# Reshaping a nanobody against a BON domain-containing protein

A methionine sits in a loop of this BON domain-containing protein from Actinomycetota, offering a binder both a greasy side chain and a backbone to pair with. Nearby lie a tryptophan, a phenylalanine and several acidic residues.

Target sequence: MHAVAEPPVTPTPVGAEELVRPVLDQRRVVVRLRDGETILVGGSPSYEDALVLAQKTILELGDVGEGEWPMLGDRFVNPDAIVSVDVLRWT

Starting nanobody: QVQLVESGGGLVQAGDSLRLSCAASGRTSSRFAMGWFRQALGKEREFVAVISWTSGGTYYTDSVKGRFTISRDNAKNTVYLQMNSLKPEDTAVYYCARSDRLVRRGSIRPEQFDYWGQGTQVTVSS

Structure prediction before any mutation:
Amino acid sequence: MHAVAEPPVTPTPVGAEELVRPVLDQRRVVVRLRDGETILVGGSPSYEDALVLAQKTILELGDVGEGEWPMLGDRFVNPDAIVSVDVLRWT
Amino acid sequence: QVQLVESGGGLVQAGDSLRLSCAASGRTSSRFAMGWFRQALGKEREFVAVISWTSGGTYYTDSVKGRFTISRDNAKNTVYLQMNSLKPEDTAVYYCARSDRLVRRGSIRPEQFDYWGQGTQVTVSS
């Protein structure tokens, strides 16, 4: 089941363009901070892979010890500032 | 399968510079970090530096801050460790490593890394 209402893309011709499928189905996983800012955690080639990454991220955020702030983007973020882990379409 | 291949180690004198390289190949991941650890004779493997592949964010152990710089080249799929102002206590086998998990401040240990290179010897003489 696709969350995106885009029409199917025609197959890419031969060559090194093996990446067409990941682009069309690509998702990004972000953490959302209390101030509304989002920080990219990673990209995924499909919605299902993004759910796996999001679930893994939630578990890892829940397992941090006192003062062990995770590195998100170019900074260490206080887990108390994180309100959600979102799976978003690449656009 | 992920393969990591280090190069650039050698024998240098105190105060010299050296640049280590780690070429990565194999499976991609939606999120990973790469870093360097080192192991001196008779000691445990210790954290040196890490870079987030997604964001380019970096973190260093205190004893190398200001002297070592970790960087990456996306086109070559390669991570570097520029080591300046080398000291005899920097003598160790240096290992490239990759983690597919979140890196956390103050608790970066070898067990958090999933893939390892074979190591390259760096020897700094007085």

Numbering runs sequentially along each chain, not by an antibody scheme. All structures and binding effects here were computed, not measured.

In the starting model, the nanobody's CDR3 followed the target's loop around that methionine, M71, and reached the helix bearing K56, E60 and L61. Its CDR2 touched M71 and F76. Each mutant was built on, and compared with, the best design so far. Substitutions always refer to the nanobody.

## L102->V

L102->V was predicted to compromise binding severely. In CDR3, L102 had packed against the target's E60 and L61 and hydrogen-bonded to E60 through its backbone. The mutant could not be placed reliably, perhaps because shorter, β-branched valine fit the helix poorly.

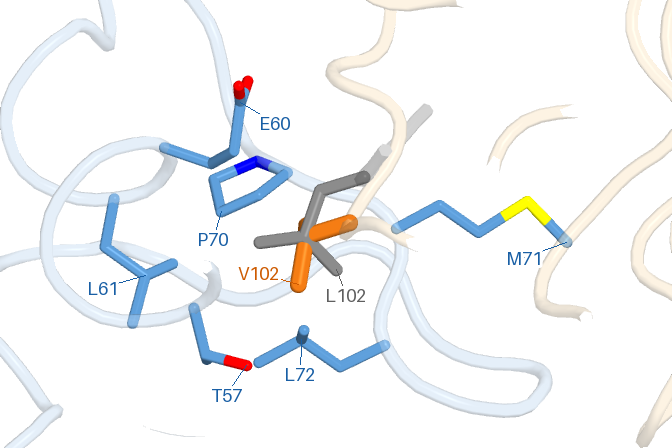
L102->V near the target's E60 and L61, with the old side chain gray, the new one orange and target residues blue. Dashes in these pictures mark polar contacts in a single prediction; some don't hold up in repeat predictions, and the text doesn't count them.

## R31->S/T54->I

The R31->S/T54->I mutant was expected to associate less readily, and its binding mode was uncertain. R31 in CDR1 had no consistent partner, while T54 in CDR2 grazed the target's V41 and G42. Isoleucine removed a hydroxyl beside that strand, though neither substitution was tested alone.

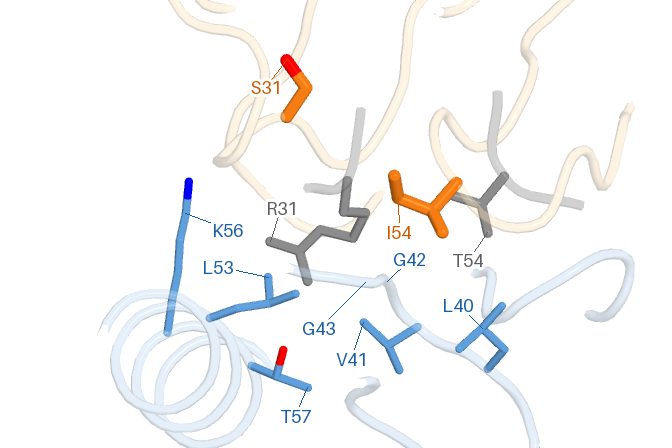
R31->S/T54->I with the target's V41, G42 and L53.

## V50->N/L102->M

For V50->N/L102->M, the prediction was strongly unfavorable, with no dependable pose. V50 in CDR2 had rested on the target's M71, and L102 on its helix. Asparagine made one hydrophobic contact polar and methionine reshaped the other, so either could have been responsible.

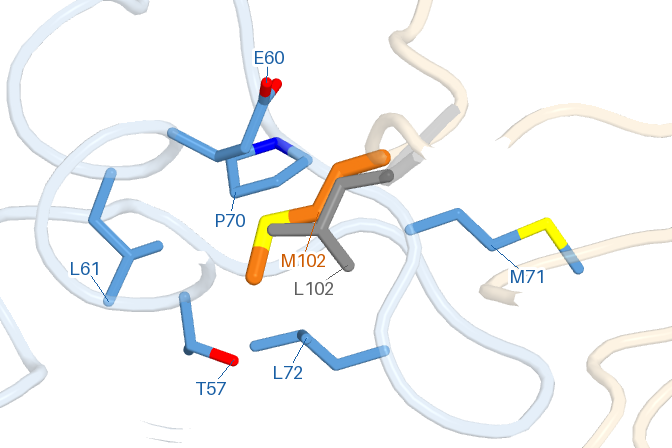
L102->M beside the target's E60, L61 and L72.

## D100->N/R105->I

D100->N/R105->I appeared to weaken predicted binding. Both CDR3 residues had made backbone hydrogen bonds, D100 to the target's K56 and R105 to W69, and R105 also leaned on F76. The pair removed two charges, but with no settled pose, the cause remained unclear.

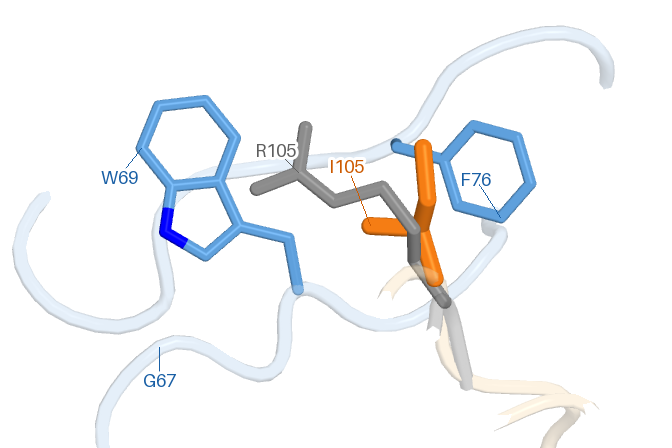
R105->I near the target's W69 and F76.

## R31->F/V103->E

The R31->F/V103->E mutant was modelled to associate far less readily and found no convincing orientation. In CDR3, V103 had paired backbones with the target's M71 and packed against it. Glutamate plausibly suited that greasy, acid-flanked spot badly, although the new ring at 31 may also have mattered.

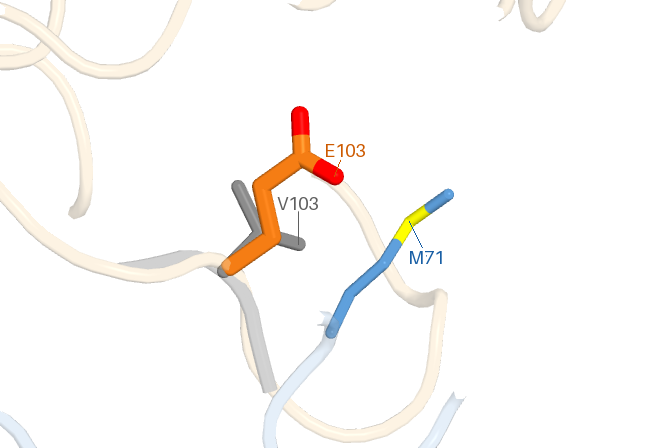
V103->E next to the target's M71.

## Y59->M

Y59->M came out unfavorable in the prediction. The CDR2 tyrosine had packed against the target's F76, and with methionine the complex became uncertain. A flat ring may meet that phenylalanine better than a flexible chain does.

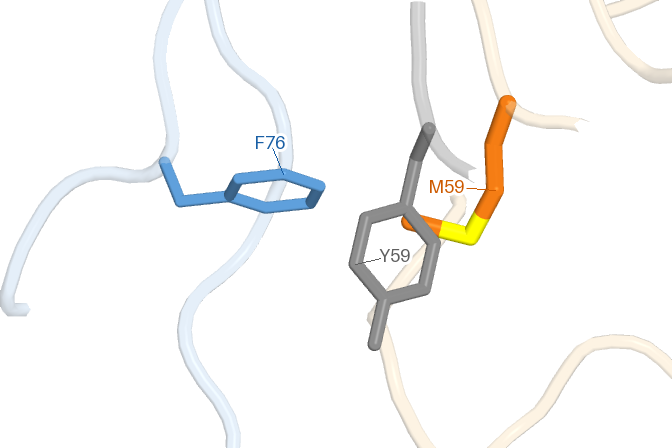
Y59->M next to the target's F76.

## G57->S

G57->S was predicted to undercut binding badly, leaving no trustworthy pose. This CDR2 glycine had only brushed the target's M71, G73 and D74. There may have been no room for a side chain, or the turn may have needed glycine's backbone freedom.

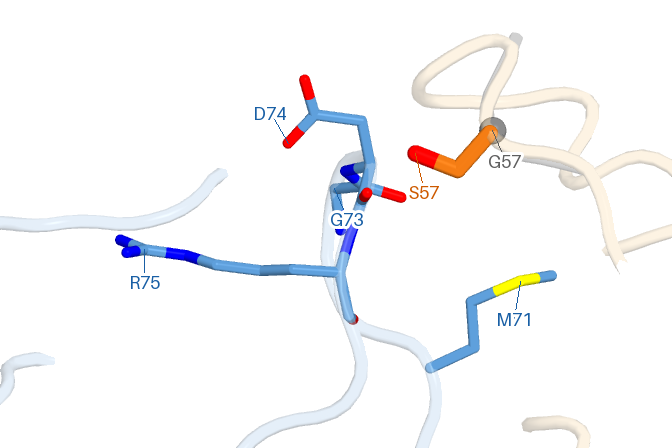
G57->S laid onto the earlier design's pose, near the target's M71, G73 and D74.

## T54->I/S107->N

The T54->I/S107->N mutant was expected to engage less readily, and its placement was unresolved. S107 in CDR3 had hydrogen-bonded to the target's E68, a bond that longer asparagine might not reproduce. Isoleucine at 54, beside V41, had now appeared in two setbacks, but never alone.

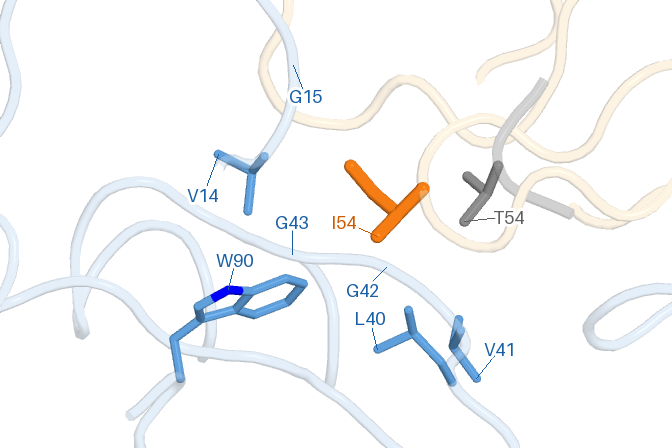
T54->I near the target's L40, V41 and G42.

## V50->I/D100->G

The computed verdict on V50->I/D100->G was strongly unfavorable, without a reliable complex. Isoleucine added bulk where V50 had met the target's M71. Glycine could have loosened CDR3 where the D100 backbone had bonded to K56. The two effects could not be separated.

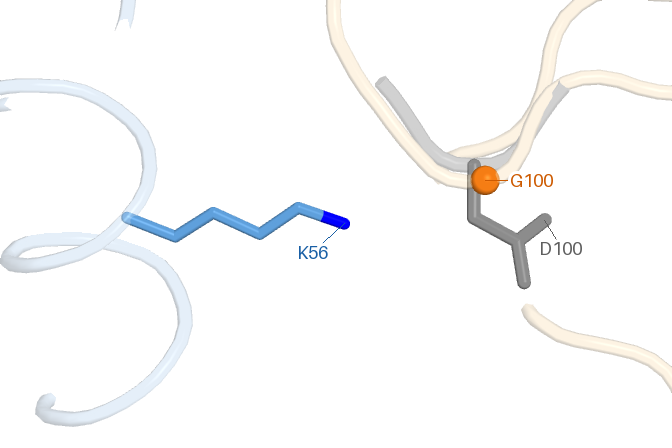
D100->G laid onto the earlier design's pose, near the target's K56.

## R105->D

R105->D appeared to boost predicted binding and was carried forward. Aspartate kept arginine's backbone pairing with the target's W69 and its packing on F76. It added another hydrogen bond to the W69 backbone and packed against that residue too. A short hydrogen-bond acceptor seemed to suit this spot, despite the target's many acids.

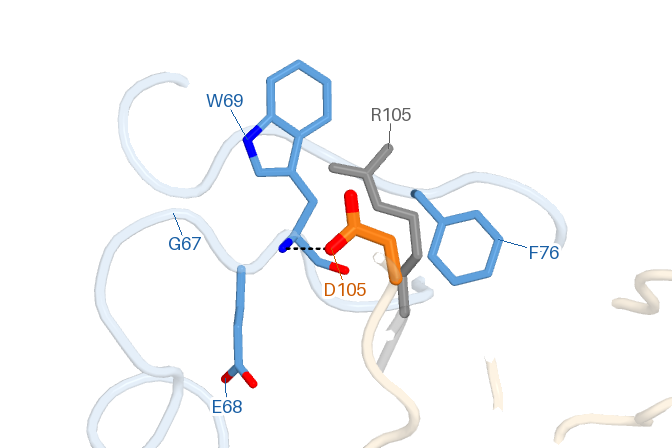
R105->D among the target's E68, W69 and F76.

## V103->I

The V103->I mutant was modelled to associate more readily and became the best design so far. Like valine, isoleucine paired backbones with the target's M71 and packed on it, perhaps more fully with its extra carbon. Next door, the nanobody's R104 gained hydrogen bonds to the backbones of E60 and D63.

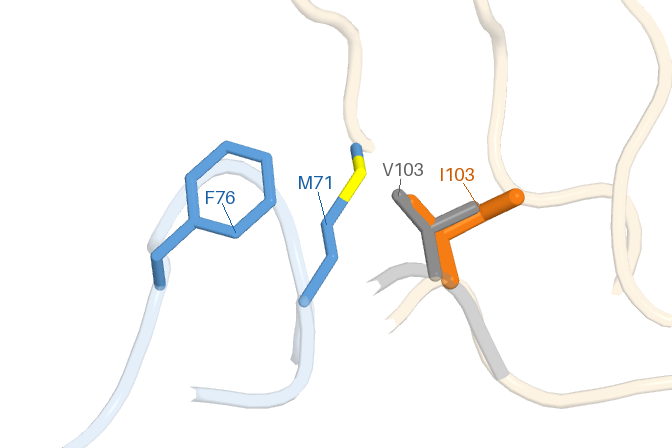
V103->I with the target's M71 and F76.

## G57->I

For G57->I, the prediction was heavily unfavorable, and no credible pose emerged. Glycine's light touch on the target's M71, G73 and D74 might have looked like a gap to fill. Yet small polar serine and bulky isoleucine both fared badly, suggesting that a side chain itself was the problem.

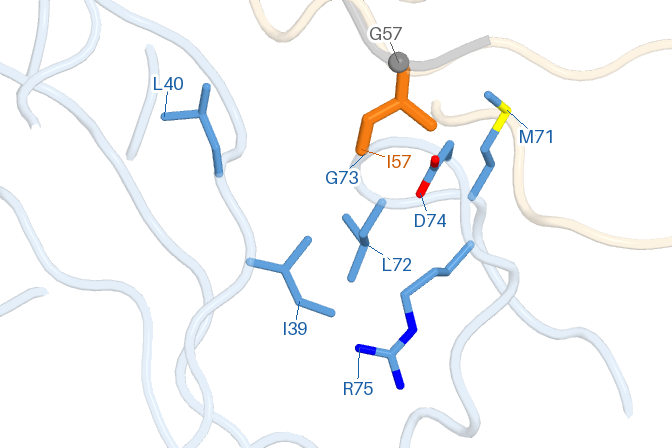
G57->I laid onto the earlier design's pose, near the target's M71, G73 and D74.

## R31->S/Y59->H

R31->S/Y59->H was predicted to strengthen binding, and both substitutions were kept. Histidine preserved a ring against the target's F76 and also reached M71, while position 31 still lacked a regular partner. That hints at histidine's contribution without isolating it. The gain came even though the nanobody's R104 lost its bond to the E60 backbone and its D105 sat near the like-charged E68.

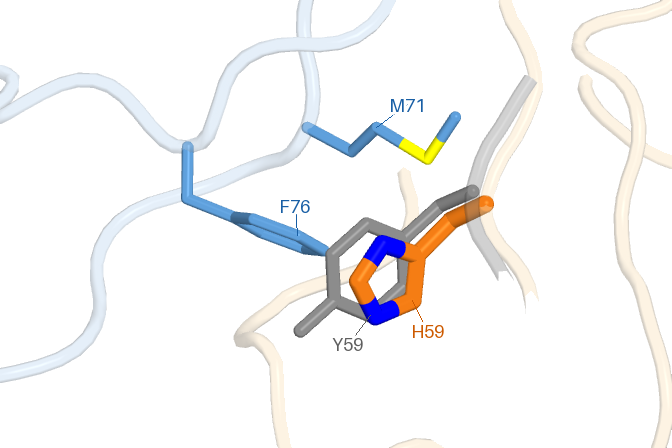
Y59->H with the target's M71 and F76.

## F32->Q/T54->Q

The F32->Q/T54->Q mutant was expected to associate less readily. In CDR1, F32 had packed on the target's K56 and E60, whereas glutamine kept only K56. T54, by now hydrogen-bonded to the V41 backbone, traded that bond for packing on L53. The nanobody's S55, D100 and R101 also lost contacts with L40, K56 and E60, respectively, suggesting a broader loosening.

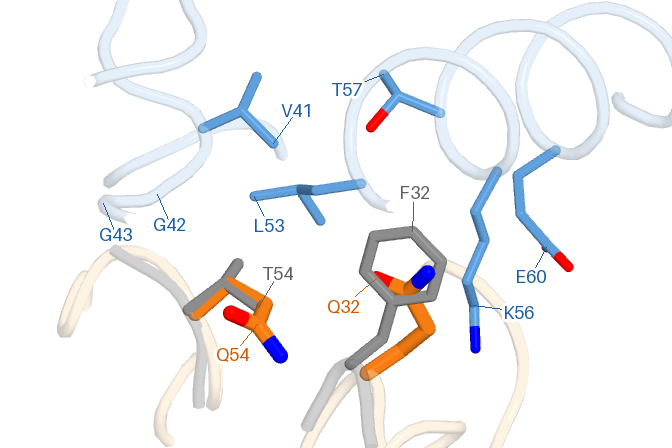
F32->Q/T54->Q with the target's V41, L53, K56 and E60.

## F32->N/S55->F

F32->N/S55->F proved sharply unfavorable in the model. Asparagine left the target's E60 and only skimmed K56. In CDR2, S55 had packed on L40 and V41 and paired backbones with V41. Phenylalanine instead paired with G73 and packed on V41, T57, E60 and L72. Backbone bonds to D74 and W69 appeared elsewhere, but the bonds from T54 to V41 and D100 to K56 vanished, as did L102's packing on L72. The new contacts apparently could not make up for those displaced.

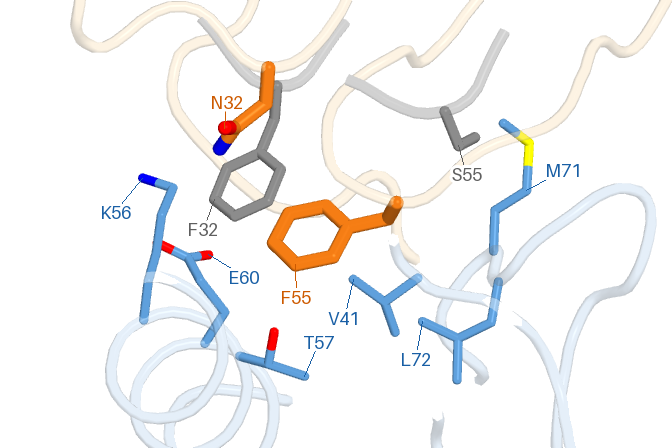
F32->N/S55->F with the old binder laid onto the new pose, near the target's V41, K56, E60 and L72.

## F32->L/I108->V

F32->L/I108->V appeared to improve predicted binding, and both substitutions were retained. Leucine stayed on the target's K56 but gave up E60, while valine in CDR3 lost isoleucine's faint contact with F76. These contacts did not explain the gain, though they suggested that packing on E60 from position 32 was dispensable.

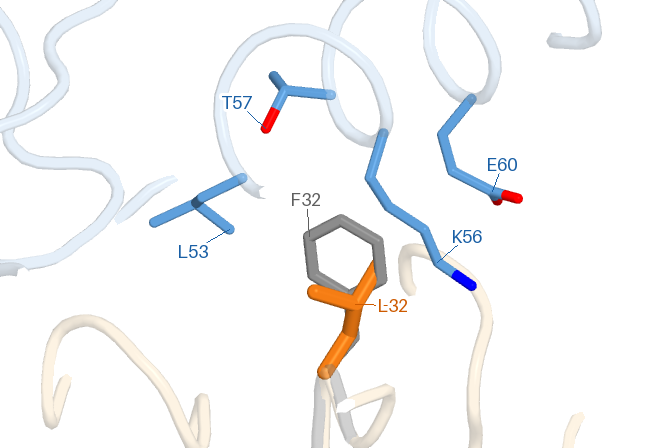
F32->L near the target's L53, K56 and E60.

## The final design and what this target wants

The best design overall combined R31->S/F32->L/Y59->H/V103->I/R105->D/I108->V. It was predicted to bind far better than the starting nanobody, with a confidently modelled interface.

Final sequence: QVQLVESGGGLVQAGDSLRLSCAASGRTSSSLAMGWFRQALGKEREFVAVISWTSGGTHYTDSVKGRFTISRDNAKNTVYLQMNSLKPEDTAVYYCARSDRLIRDGSVRPEQFDYWGQGTQVTVSS

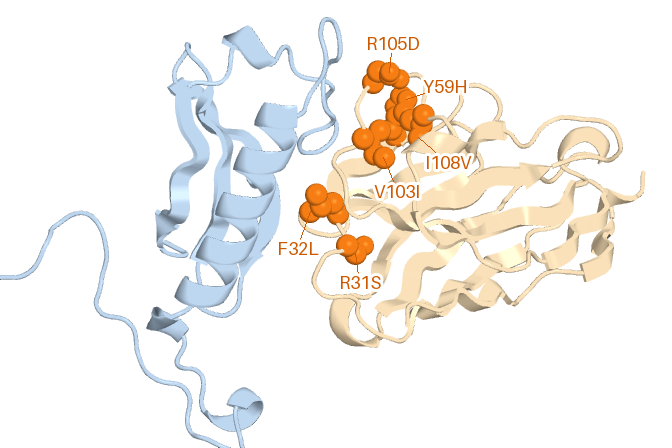
The final complex, with the target pale blue, the nanobody pale orange and side chains that differ from the start as orange spheres.

The predictions favor a hydrophobic core with polar edges. Around the target's M71 and F76, they favor isoleucine at nanobody position 103, valine at 50 and a ring at 59. Leucine at 102 covered E60, L61 and L72, and leucine at 32 rested on K56, beside the backbone bond from D100.

At the edges, the nanobody's R101 and R104 formed salt bridges with E60 and D63, and R104 also reached E68 and paired backbones with W69. Small hydroxyl residues at 54 and 55 held the V41 backbone. Aspartate was favored over arginine at 105, although its W69 contacts were absent from the final model and it remained close to E68.

The clearest things to avoid are side chains at 57, valine at 102 and methionine at 59. Polar residues at 32 and 50, an acid at 103, replacements at 100 and larger residues at 54 or 55 also look risky, though each was tested only alongside another substitution.